Designing a nanobody against a TonB C-terminal domain

The starting design is a nanobody that lies against the strands and loops of a TonB C-terminal domain-containing protein from unclassified Gemmatimonadota. All structures and binding effects here are computed, not measured, and may be mistaken.

Target: MPLSTQNAEGISRDPDIGISQLFSSEGPEVLSGPLPRYPELLRQAGIQGRVVLEATVDTTGRVELVSVTIVSATNPAFVEPARQALLATLFRPGEVGGRATRMRVRIPFEFTLKNGTAAVH

Starting nanobody: QVQLVESGGGLVQPGGSLRLSCVASGFTFGTYIGNWFRQAPGKEREFVAGVSRSAWLDYYADSVKGRFTVSRDDAKNTVYLQMNSLKPEDTGVYYCKRRLRGDGKILWGQGTQVTVSS

Co-folded model of the target and the binder:
């Protein structure tokens, strides 16, 4: 309409900008969260691994509690630490068309030992 | 100029699988982070899946959770969408979208048709 910007040459660019926004997207981004706890028996045995989880991030940036699923895990003992870290993570919510939107995220957790320190992506 | 070309669509039965590809031509560093959208006849184009700016994590619309997987092959300038357990409601034209670094311009591919029917 109006032509909210009121343009003597005709239709405002607002409709075009709005259409472009409807087709834009940006995924959730981690804002804060704990590192997963390295299971002590696996740390002592020098066992490293990787867990990939999938979960829903809601429009407030929080992981929905019952949404977490396991995509893959190299060792089942890494799953619960990864799950607890993911549940405690705060995200900037994903957006579609400029509006916060529930999205599924698939997140790898790498358990590595460099001087006994866990790494998380 | 960078162009995006989707391929891999086709006709498939419910429960089947397809793998879509989005190849970026024209070299532009960092242009391979892509999002997938789809548009069914008579409906608006909707988001399907994407890779974050960092390329570290993947994200998906709730409607495809657990069934679709995005991946990338940087050596081939290609982003993939693996679609499993396809349903008739997944039918539509699938588009790859890329936002150019720097000026923020948005590029769309021409689309590839996916039809899921028995």
């Amino acid at each position: 309409m109006p032509l909210s910007t009121q343009n003597a040459e005709g239709i405002s660019r607002d409709p075009d900008i709005g259409i472009s926004q409807l087709f834009s997207s940006e995924g959730p981004e981690v804002l804060s969260g704990p590192l997963p706890r390295y299971p002590e028996l696996l740390r002592q045995a020098g066992i490293q691994g990787r867990v990939v989880l999938e979960a829903t991030v809601d429009t407030t940036g929080r992981v929905e509690l019952v949404s977490v699923t396991i995509v893959s895990a190299t060792n089942p003992a890494f799953v619960e630490p990864a799950r607890q870290a993911l549940l405690a993570t705060l995200f900037r919510p994903g957006e579609v068309g400029g509006r916060a939107t529930r999205m599924r995220v698939r997140i790898p957790f790498e358990f590595t030992l460099k001087n006994g320190t866990a790494a998380v992506h | 100029q960078v162009q995006l070309v989707e391929s891999g669509g086709g006709l498939v039965q419910p429960g089947g699988s397809l793998r879509l590809s989005c190849v970026a031509s024209g070299f532009t560093f960092g242009t391979y982070i892509g999002n997938w959208f789809r548009q069914a006849p008579g409906k608006e184009r909707e988001f399907v899946a994407g890779v974050s700016r960092s390329a570290w994590l993947d994200y998906y619309a709730d409607s495809v959770k657990g069934r679709f997987t995005v991946s990338r092959d940087d050596a081939k300038n290609t982003v993939y969408l693996q679609m499993n357990s396809l349903k008739p409601e997944d039918t539509g034209v699938y588009y790859c979208k890329r936002r150019l670094r720097g000026d923020g311009k948005i590029l769309w591919g021409q689309g590839t048709q996916v039809t899921v029917s028995s």

Residues are numbered sequentially along each chain, not by an antibody scheme. The binder's D58 and Y60 make backbone hydrogen bonds with target R106 and R104. In CDR2, W56 and L57 rest on target I107, Y59 covers target E26, G27, P28 and M103, and R53 forms a salt bridge with target E26. Framework residues meet target F23 and S25. Every change is made in the binder, on the parent sequence, meaning the best design so far.

1. Problem: Say we introduce S52L/R53W/D58N/Y59S. Is the prediction a gain, a loss or no real change in binding? Solution: A loss. The design has no reliable docking position. These CDR2 changes remove R53's salt bridge to target E26 and the Y59 ring that covers target P28. Either could matter, but their effects cannot be separated.

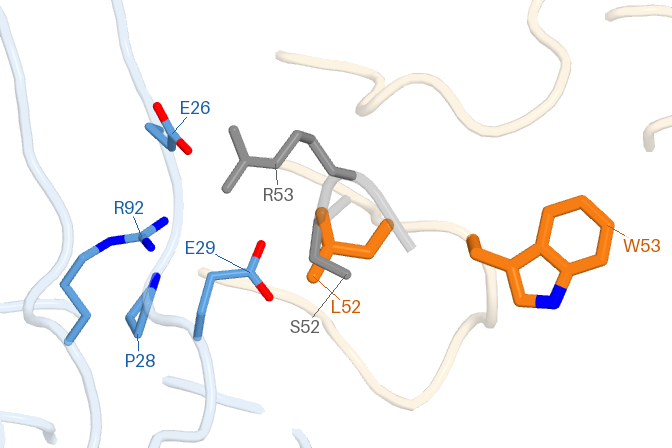
R53W/S52L overlaid on the parent's pose near target E26, E29 and R92, with old side chains gray, new ones orange and target residues blue. Dashes in these pictures mark polar contacts in a single prediction; the text goes by what most predictions agree on, which may be fewer bonds.

2. Problem: With G34M/R53E/W56I, is modelled binding tightened or loosened? Solution: Loosened, by the look of it, with no dependable pose. Glutamate at 53 would repel target E26, which arginine attracts. Position 56 also gives up its ring against target V30, I107 and H121.

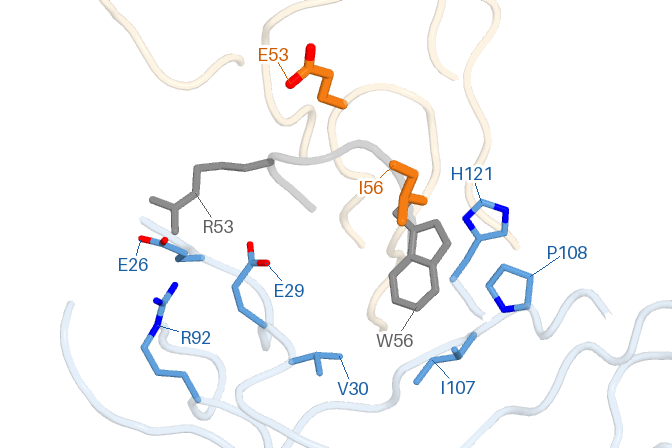
R53E/W56I overlaid on the parent's pose near target E26, V30 and I107.

3. Problem: Relative to the parent sequence, would I33D/W56I/D58E/R101K be expected to raise or lower binding? Solution: Raise it, most likely. The binder shifts, and E58 keeps the backbone hydrogen bond to target R106 while adding packing and a salt bridge there. Glutamate's extra reach is a plausible reason, though it is not tested alone. I56 retains only target H121, D33 grazes target G27, and K101 has no lasting contact. This design becomes the parent sequence.

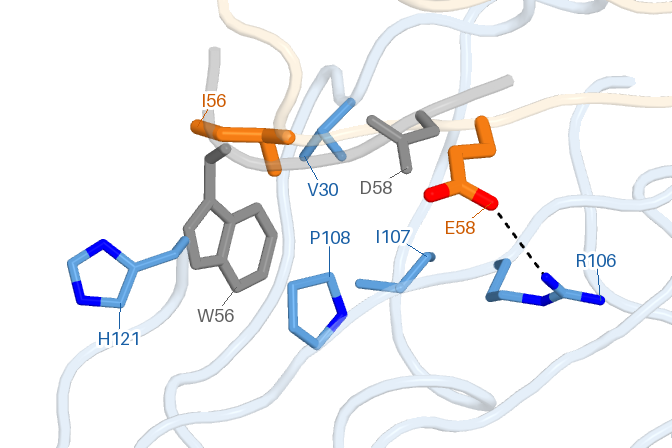
W56I/D58E beside target R106, I107 and H121.

4. Problem: Suppose we make I56Q/E58D/Y59L/D103N. Gain, loss or no real change in predicted binding? Solution: A large loss, and the pose becomes uncertain. The shorter aspartate may miss the salt bridge to target R106, while leucine offers no flat ring to target G27 and P28. The starting design docks with D58, so that change is unlikely to explain everything.

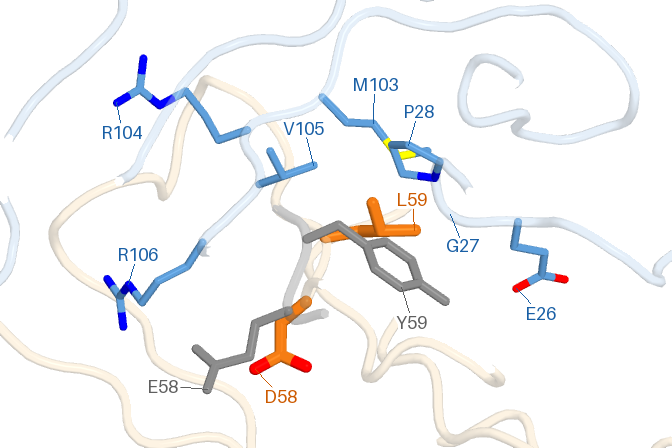
Y59L/E58D overlaid on the parent's pose near target P28, M103 and R106.

5. Problem: Does D33H/L57W/D103Y/G104N tighten or loosen modelled binding? Solution: It appears to loosen it greatly, leaving no trustworthy pose. Tryptophan may be too bulky where L57 meets target I107. The other positions, in CDR1 and CDR3, have little or no contact in the parent, so the cause stays open.

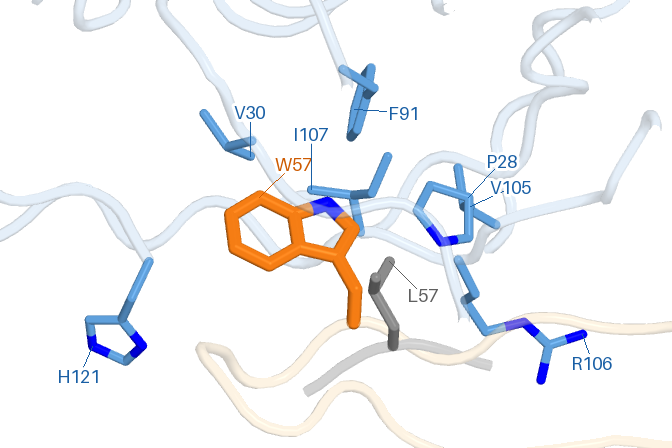
L57W near target P28, V30 and I107.

6. Problem: Would E58H/Y59K/K97Y be expected to raise or lower binding? Solution: Lower it sharply, most likely. No clear docking emerges. Histidine lacks the negative charge that pairs with target R106, and lysine puts a flexible, charged chain on the largely nonpolar patch around target P28 and M103.

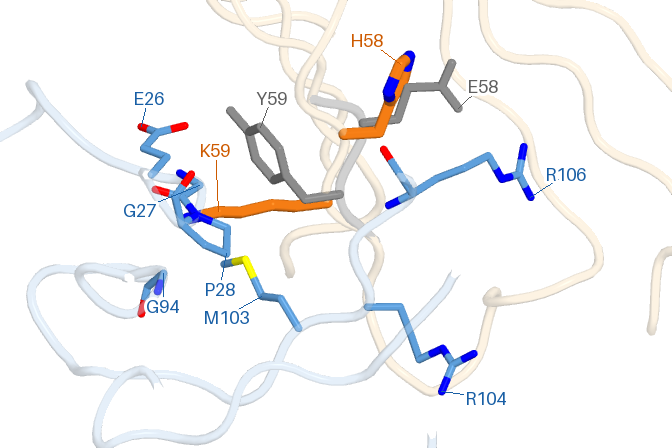
Y59K/E58H overlaid on the parent's pose near target P28, M103 and R106.

7. Problem: Say we build in L57F/R99S/G104S. Is a gain, a loss or no real change predicted? Solution: No real change. In a shifted pose, F57 reaches target V30 as well as I107, S99 hydrogen-bonds to the backbone of target S25, and S104 brushes target S20. The binder's K101 now approaches target R92, and that repulsion may offset the additions. The parent sequence stays.

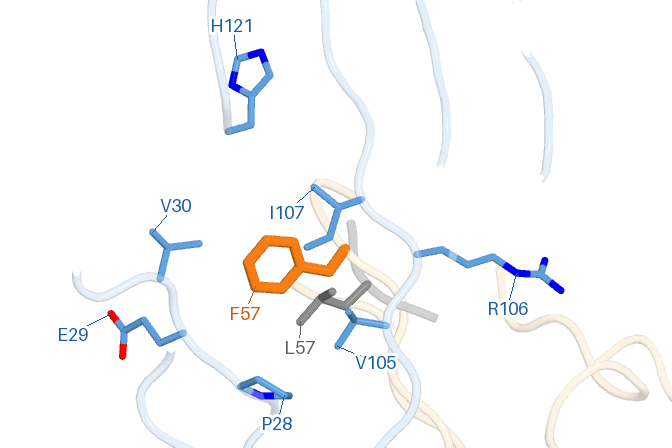
L57F beside target V30 and I107.

8. Problem: With K97F/R99Y/D103G, is computed binding tightened or loosened? Solution: Seemingly neither. The new CDR3 rings find partners, F97 on target S24 and Y99 on target S24, S25 and E26. As the binder moves, its F37 and K101 also gain packing, but its Y60 stops packing against target R104. The exchange looks even, and the parent sequence is kept.

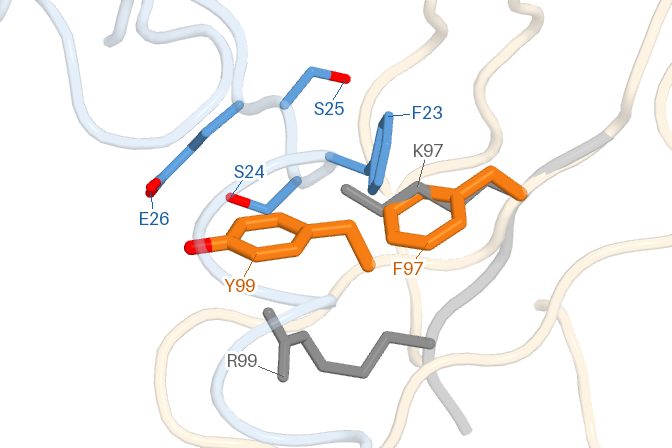
R99Y/K97F near target S24, S25 and E26, with the old binder overlaid on the new pose.

9. Problem: Should we expect E58I/K97N/R99E to raise or lower binding? Solution: Lower it a great deal, most likely, with no settled pose. Isoleucine cannot form a salt bridge with target R106. CDR3 also loses positive charge and gains an acid near the loop carrying target E26, which may add repulsion.

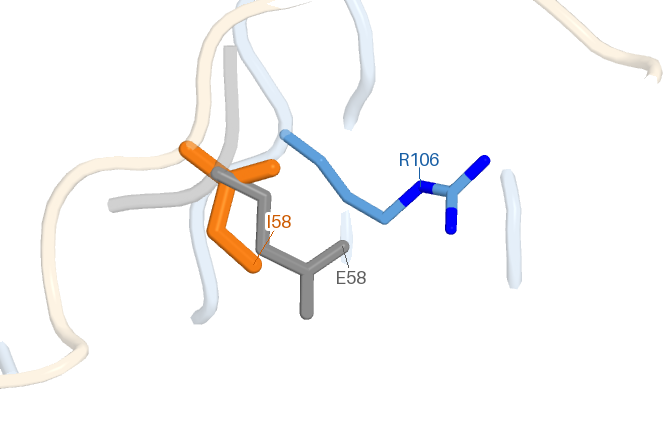
E58I overlaid on the parent's pose beside target R106.

10. Problem: Say we introduce Y59Q/R99Y/I106L. Gain, loss or no real change in predicted binding? Solution: A large loss, with the docking unresolved. R99Y is tolerated in design 8, and the binder's I106 has no stable contact. Suspicion therefore falls on removing the Y59 ring from target G27, P28 and M103.

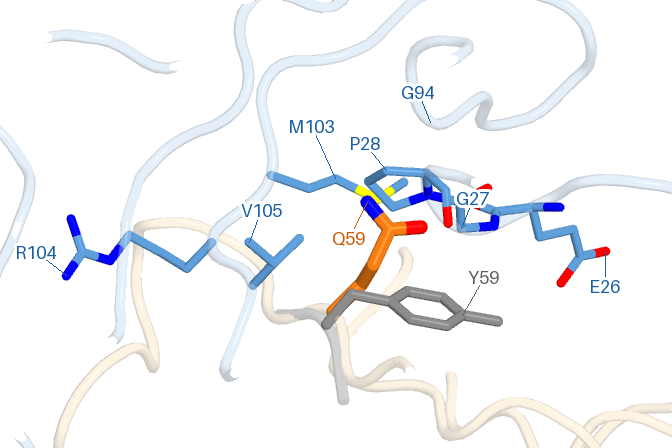
Y59Q overlaid on the parent's pose near target G27, P28 and M103.

11. Problem: With D33V/N35F/I56V, is modelled binding tightened or loosened? Solution: Much loosened, by the look of it, and no pose is convincing. The parent's contacts explain little: D33 only skims target G27, N35 has no steady partner, and I56 rests on target H121. Making CDR1 hydrophobic may simply suit the nearby polar target loop poorly.

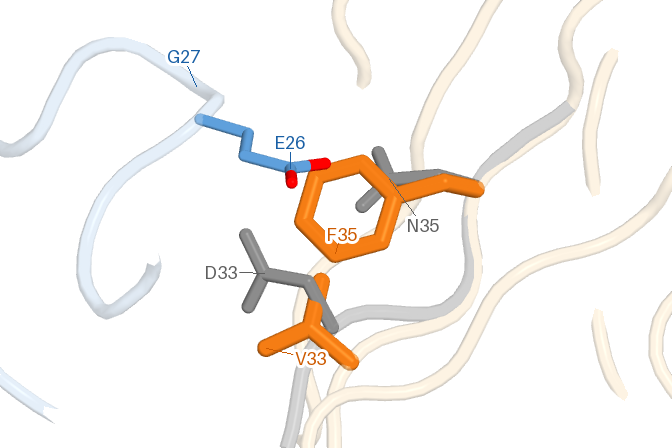
N35F/D33V overlaid on the parent's pose near target E26 and G27.

12. Problem: Relative to the parent sequence, would E58D/Y59N/K97R/R99E be expected to raise or lower binding? Solution: Lower it steeply, most likely. The binder has no reliable placement. As in design 4, the acid facing target R106 is shortened and the ring over target P28 is removed. E99 may also be unwelcome near target E26.

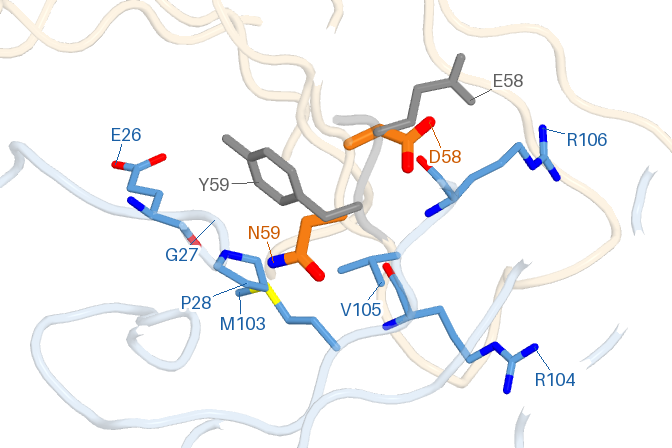
Y59N/E58D overlaid on the parent's pose near target E26, P28 and R106.

13. Problem: Suppose we make N35S/L57V/Y59S/R99D. Is the prediction a gain, a loss or no real change? Solution: A large loss, without a credible pose. Valine has less reach toward target I107, and serine covers little of target P28 and M103. Shrinking both side chains probably strips away much of CDR2's packing.

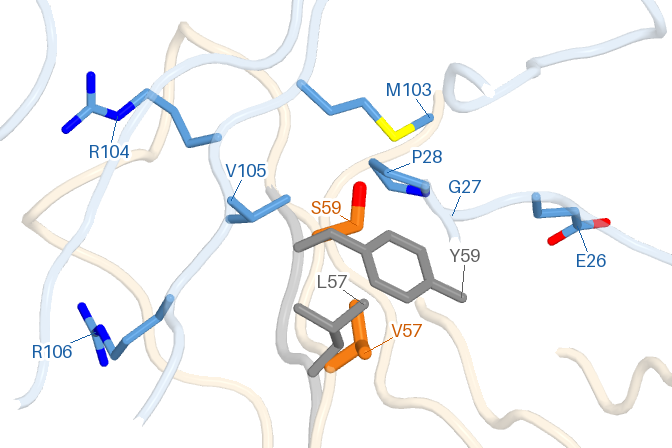
Y59S/L57V overlaid on the parent's pose near target P28, M103 and V105.

14. Problem: Does R53K/L57S/Y59E/I106L tighten or loosen computed binding? Solution: It seems to loosen it severely, and docking is again uncertain. The binder's R53 and I106 have no lasting contacts in this parent, which points toward 57 and 59. Serine gives up hydrophobic packing on target I107, and glutamate replaces a ring with an acid beside target E26.

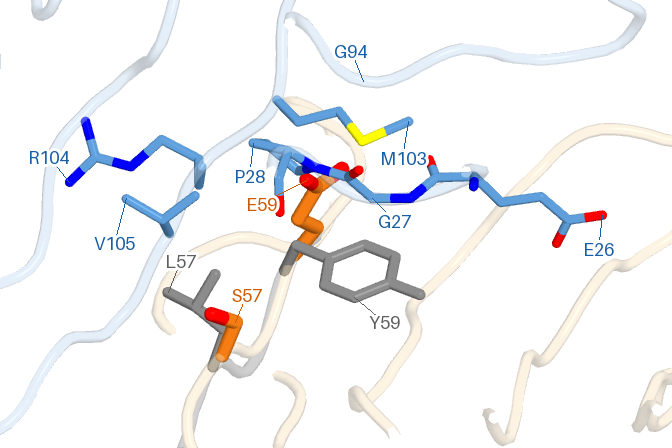
Y59E/L57S overlaid on the parent's pose near target E26, P28 and M103.

15. Problem: Would L57F/D103E/I106A be expected to raise or lower binding? Solution: Lower it, most likely. The binder still docks but shifts, and F57 lies on target P28 instead of I107. The binder's R99 gains a salt bridge to target E26, A106 grazes target S20, and E103 has no steady partner. F57 keeps target I107 in design 7, so losing that contact may matter, but phenylalanine alone cannot be blamed.

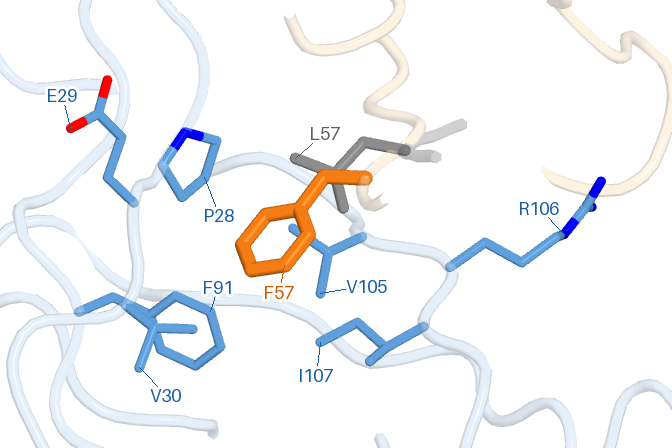
L57F near target P28, V30 and I107.

16. Problem: Say we build in Y59V/R99L/D103H. Gain, loss or no real change in predicted binding? Solution: A large loss, with no dependable pose. Y59 is the only one of these residues with substantial contacts in the parent. Valine is hydrophobic, but probably too small to span target G27, P28 and M103.

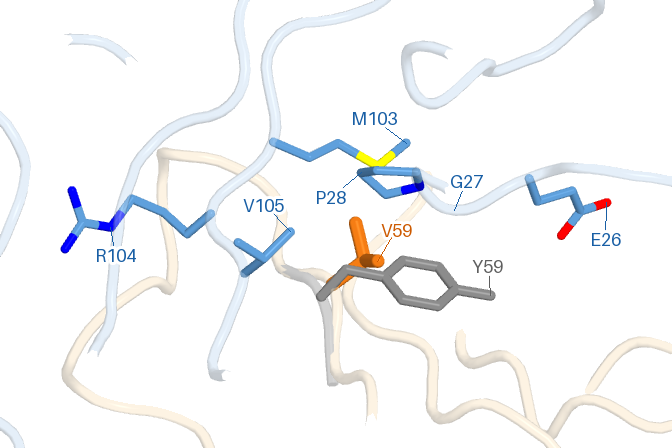
Y59V overlaid on the parent's pose near target G27, P28 and M103.

17. Problem: With N35S/Y59N/R99H/I106L, is modelled binding tightened or loosened? Solution: Greatly loosened, by the look of it. No definite docking is found. The binder's N35, R99 and I106 make little or no contact, so the likeliest cause is a small polar amide replacing the ring over target P28.

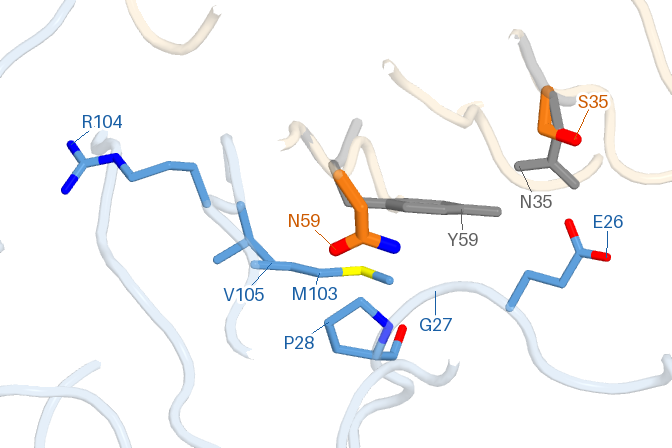
Y59N/N35S overlaid on the parent's pose near target E26, P28 and M103.

18. Problem: Relative to the parent sequence, would I56Y/Y59W/I106D be expected to raise or lower binding? Solution: Raise it greatly, most likely. Y56 hydrogen-bonds to the backbone of target R13 and packs against target R13, D14, P15, I107 and P108, far beyond the reach of I56. W59 keeps a ring on target G27, P28 and M103. The pose shifts: the binder's D33 hydrogen-bonds to target S25 and its N35 to target E26, against which its F37 now packs. Against this, Y60 loses its packing on target R104, and D106 brings a like charge near target E26. Y56 looks the likeliest source of the gain, though no change is isolated. This design becomes the parent sequence.

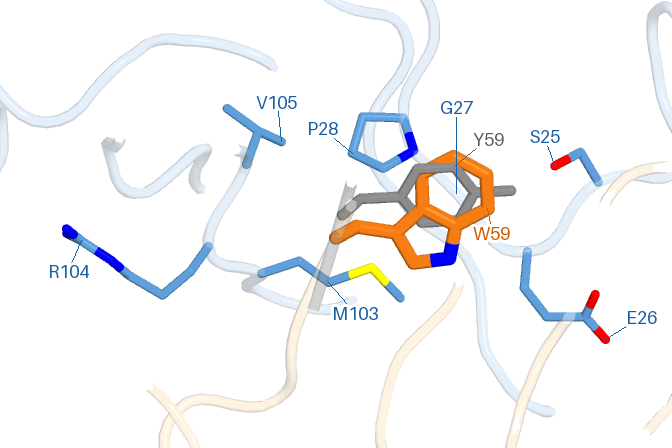
Y59W beside target G27, P28 and M103.

Design 18 is the best overall and is predicted to bind far better than the start, with a confidently modelled interface. It carries I33D/W56Y/D58E/Y59W/R101K/I106D.

Final nanobody: QVQLVESGGGLVQPGGSLRLSCVASGFTFGTYDGNWFRQAPGKEREFVAGVSRSAYLEWYADSVKGRFTVSRDDAKNTVYLQMNSLKPEDTGVYYCKRRLKGDGKDLWGQGTQVTVSS

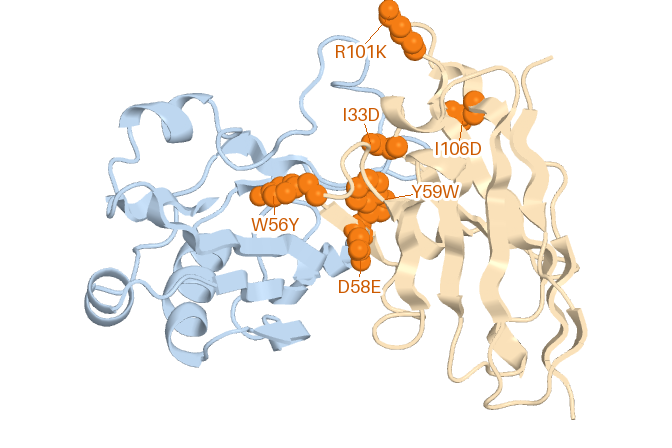
The final complex, with the target pale blue, the binder pale orange and side chains that differ from the start as orange spheres.

The predictions favor a binder anchored through CDR2, with backbone hydrogen bonds from positions 58 and 60 to target R106 and R104. They favor glutamate at 58 to pair with target R106, and a large aromatic at 59 over target G27, P28 and M103. Position 57 suits a medium-sized hydrophobic residue on target I107, and 56 suits a tyrosine bridging target R13–P15 and I107–P108. In the final model, the binder's S52, R53 and S54 also hydrogen-bond to target D16, and its D62 pairs with target R102.

Around target S25 and E26, the predictions favor polar residues at 33 and 35, and the final pose uses the positive charges of K97 and R99 against target E26. They disfavor a nonaromatic residue at 59, a shorter or uncharged one at 58, a small one at 57 and an acid at 99. Because every change is tested in combination, these preferences remain inferences.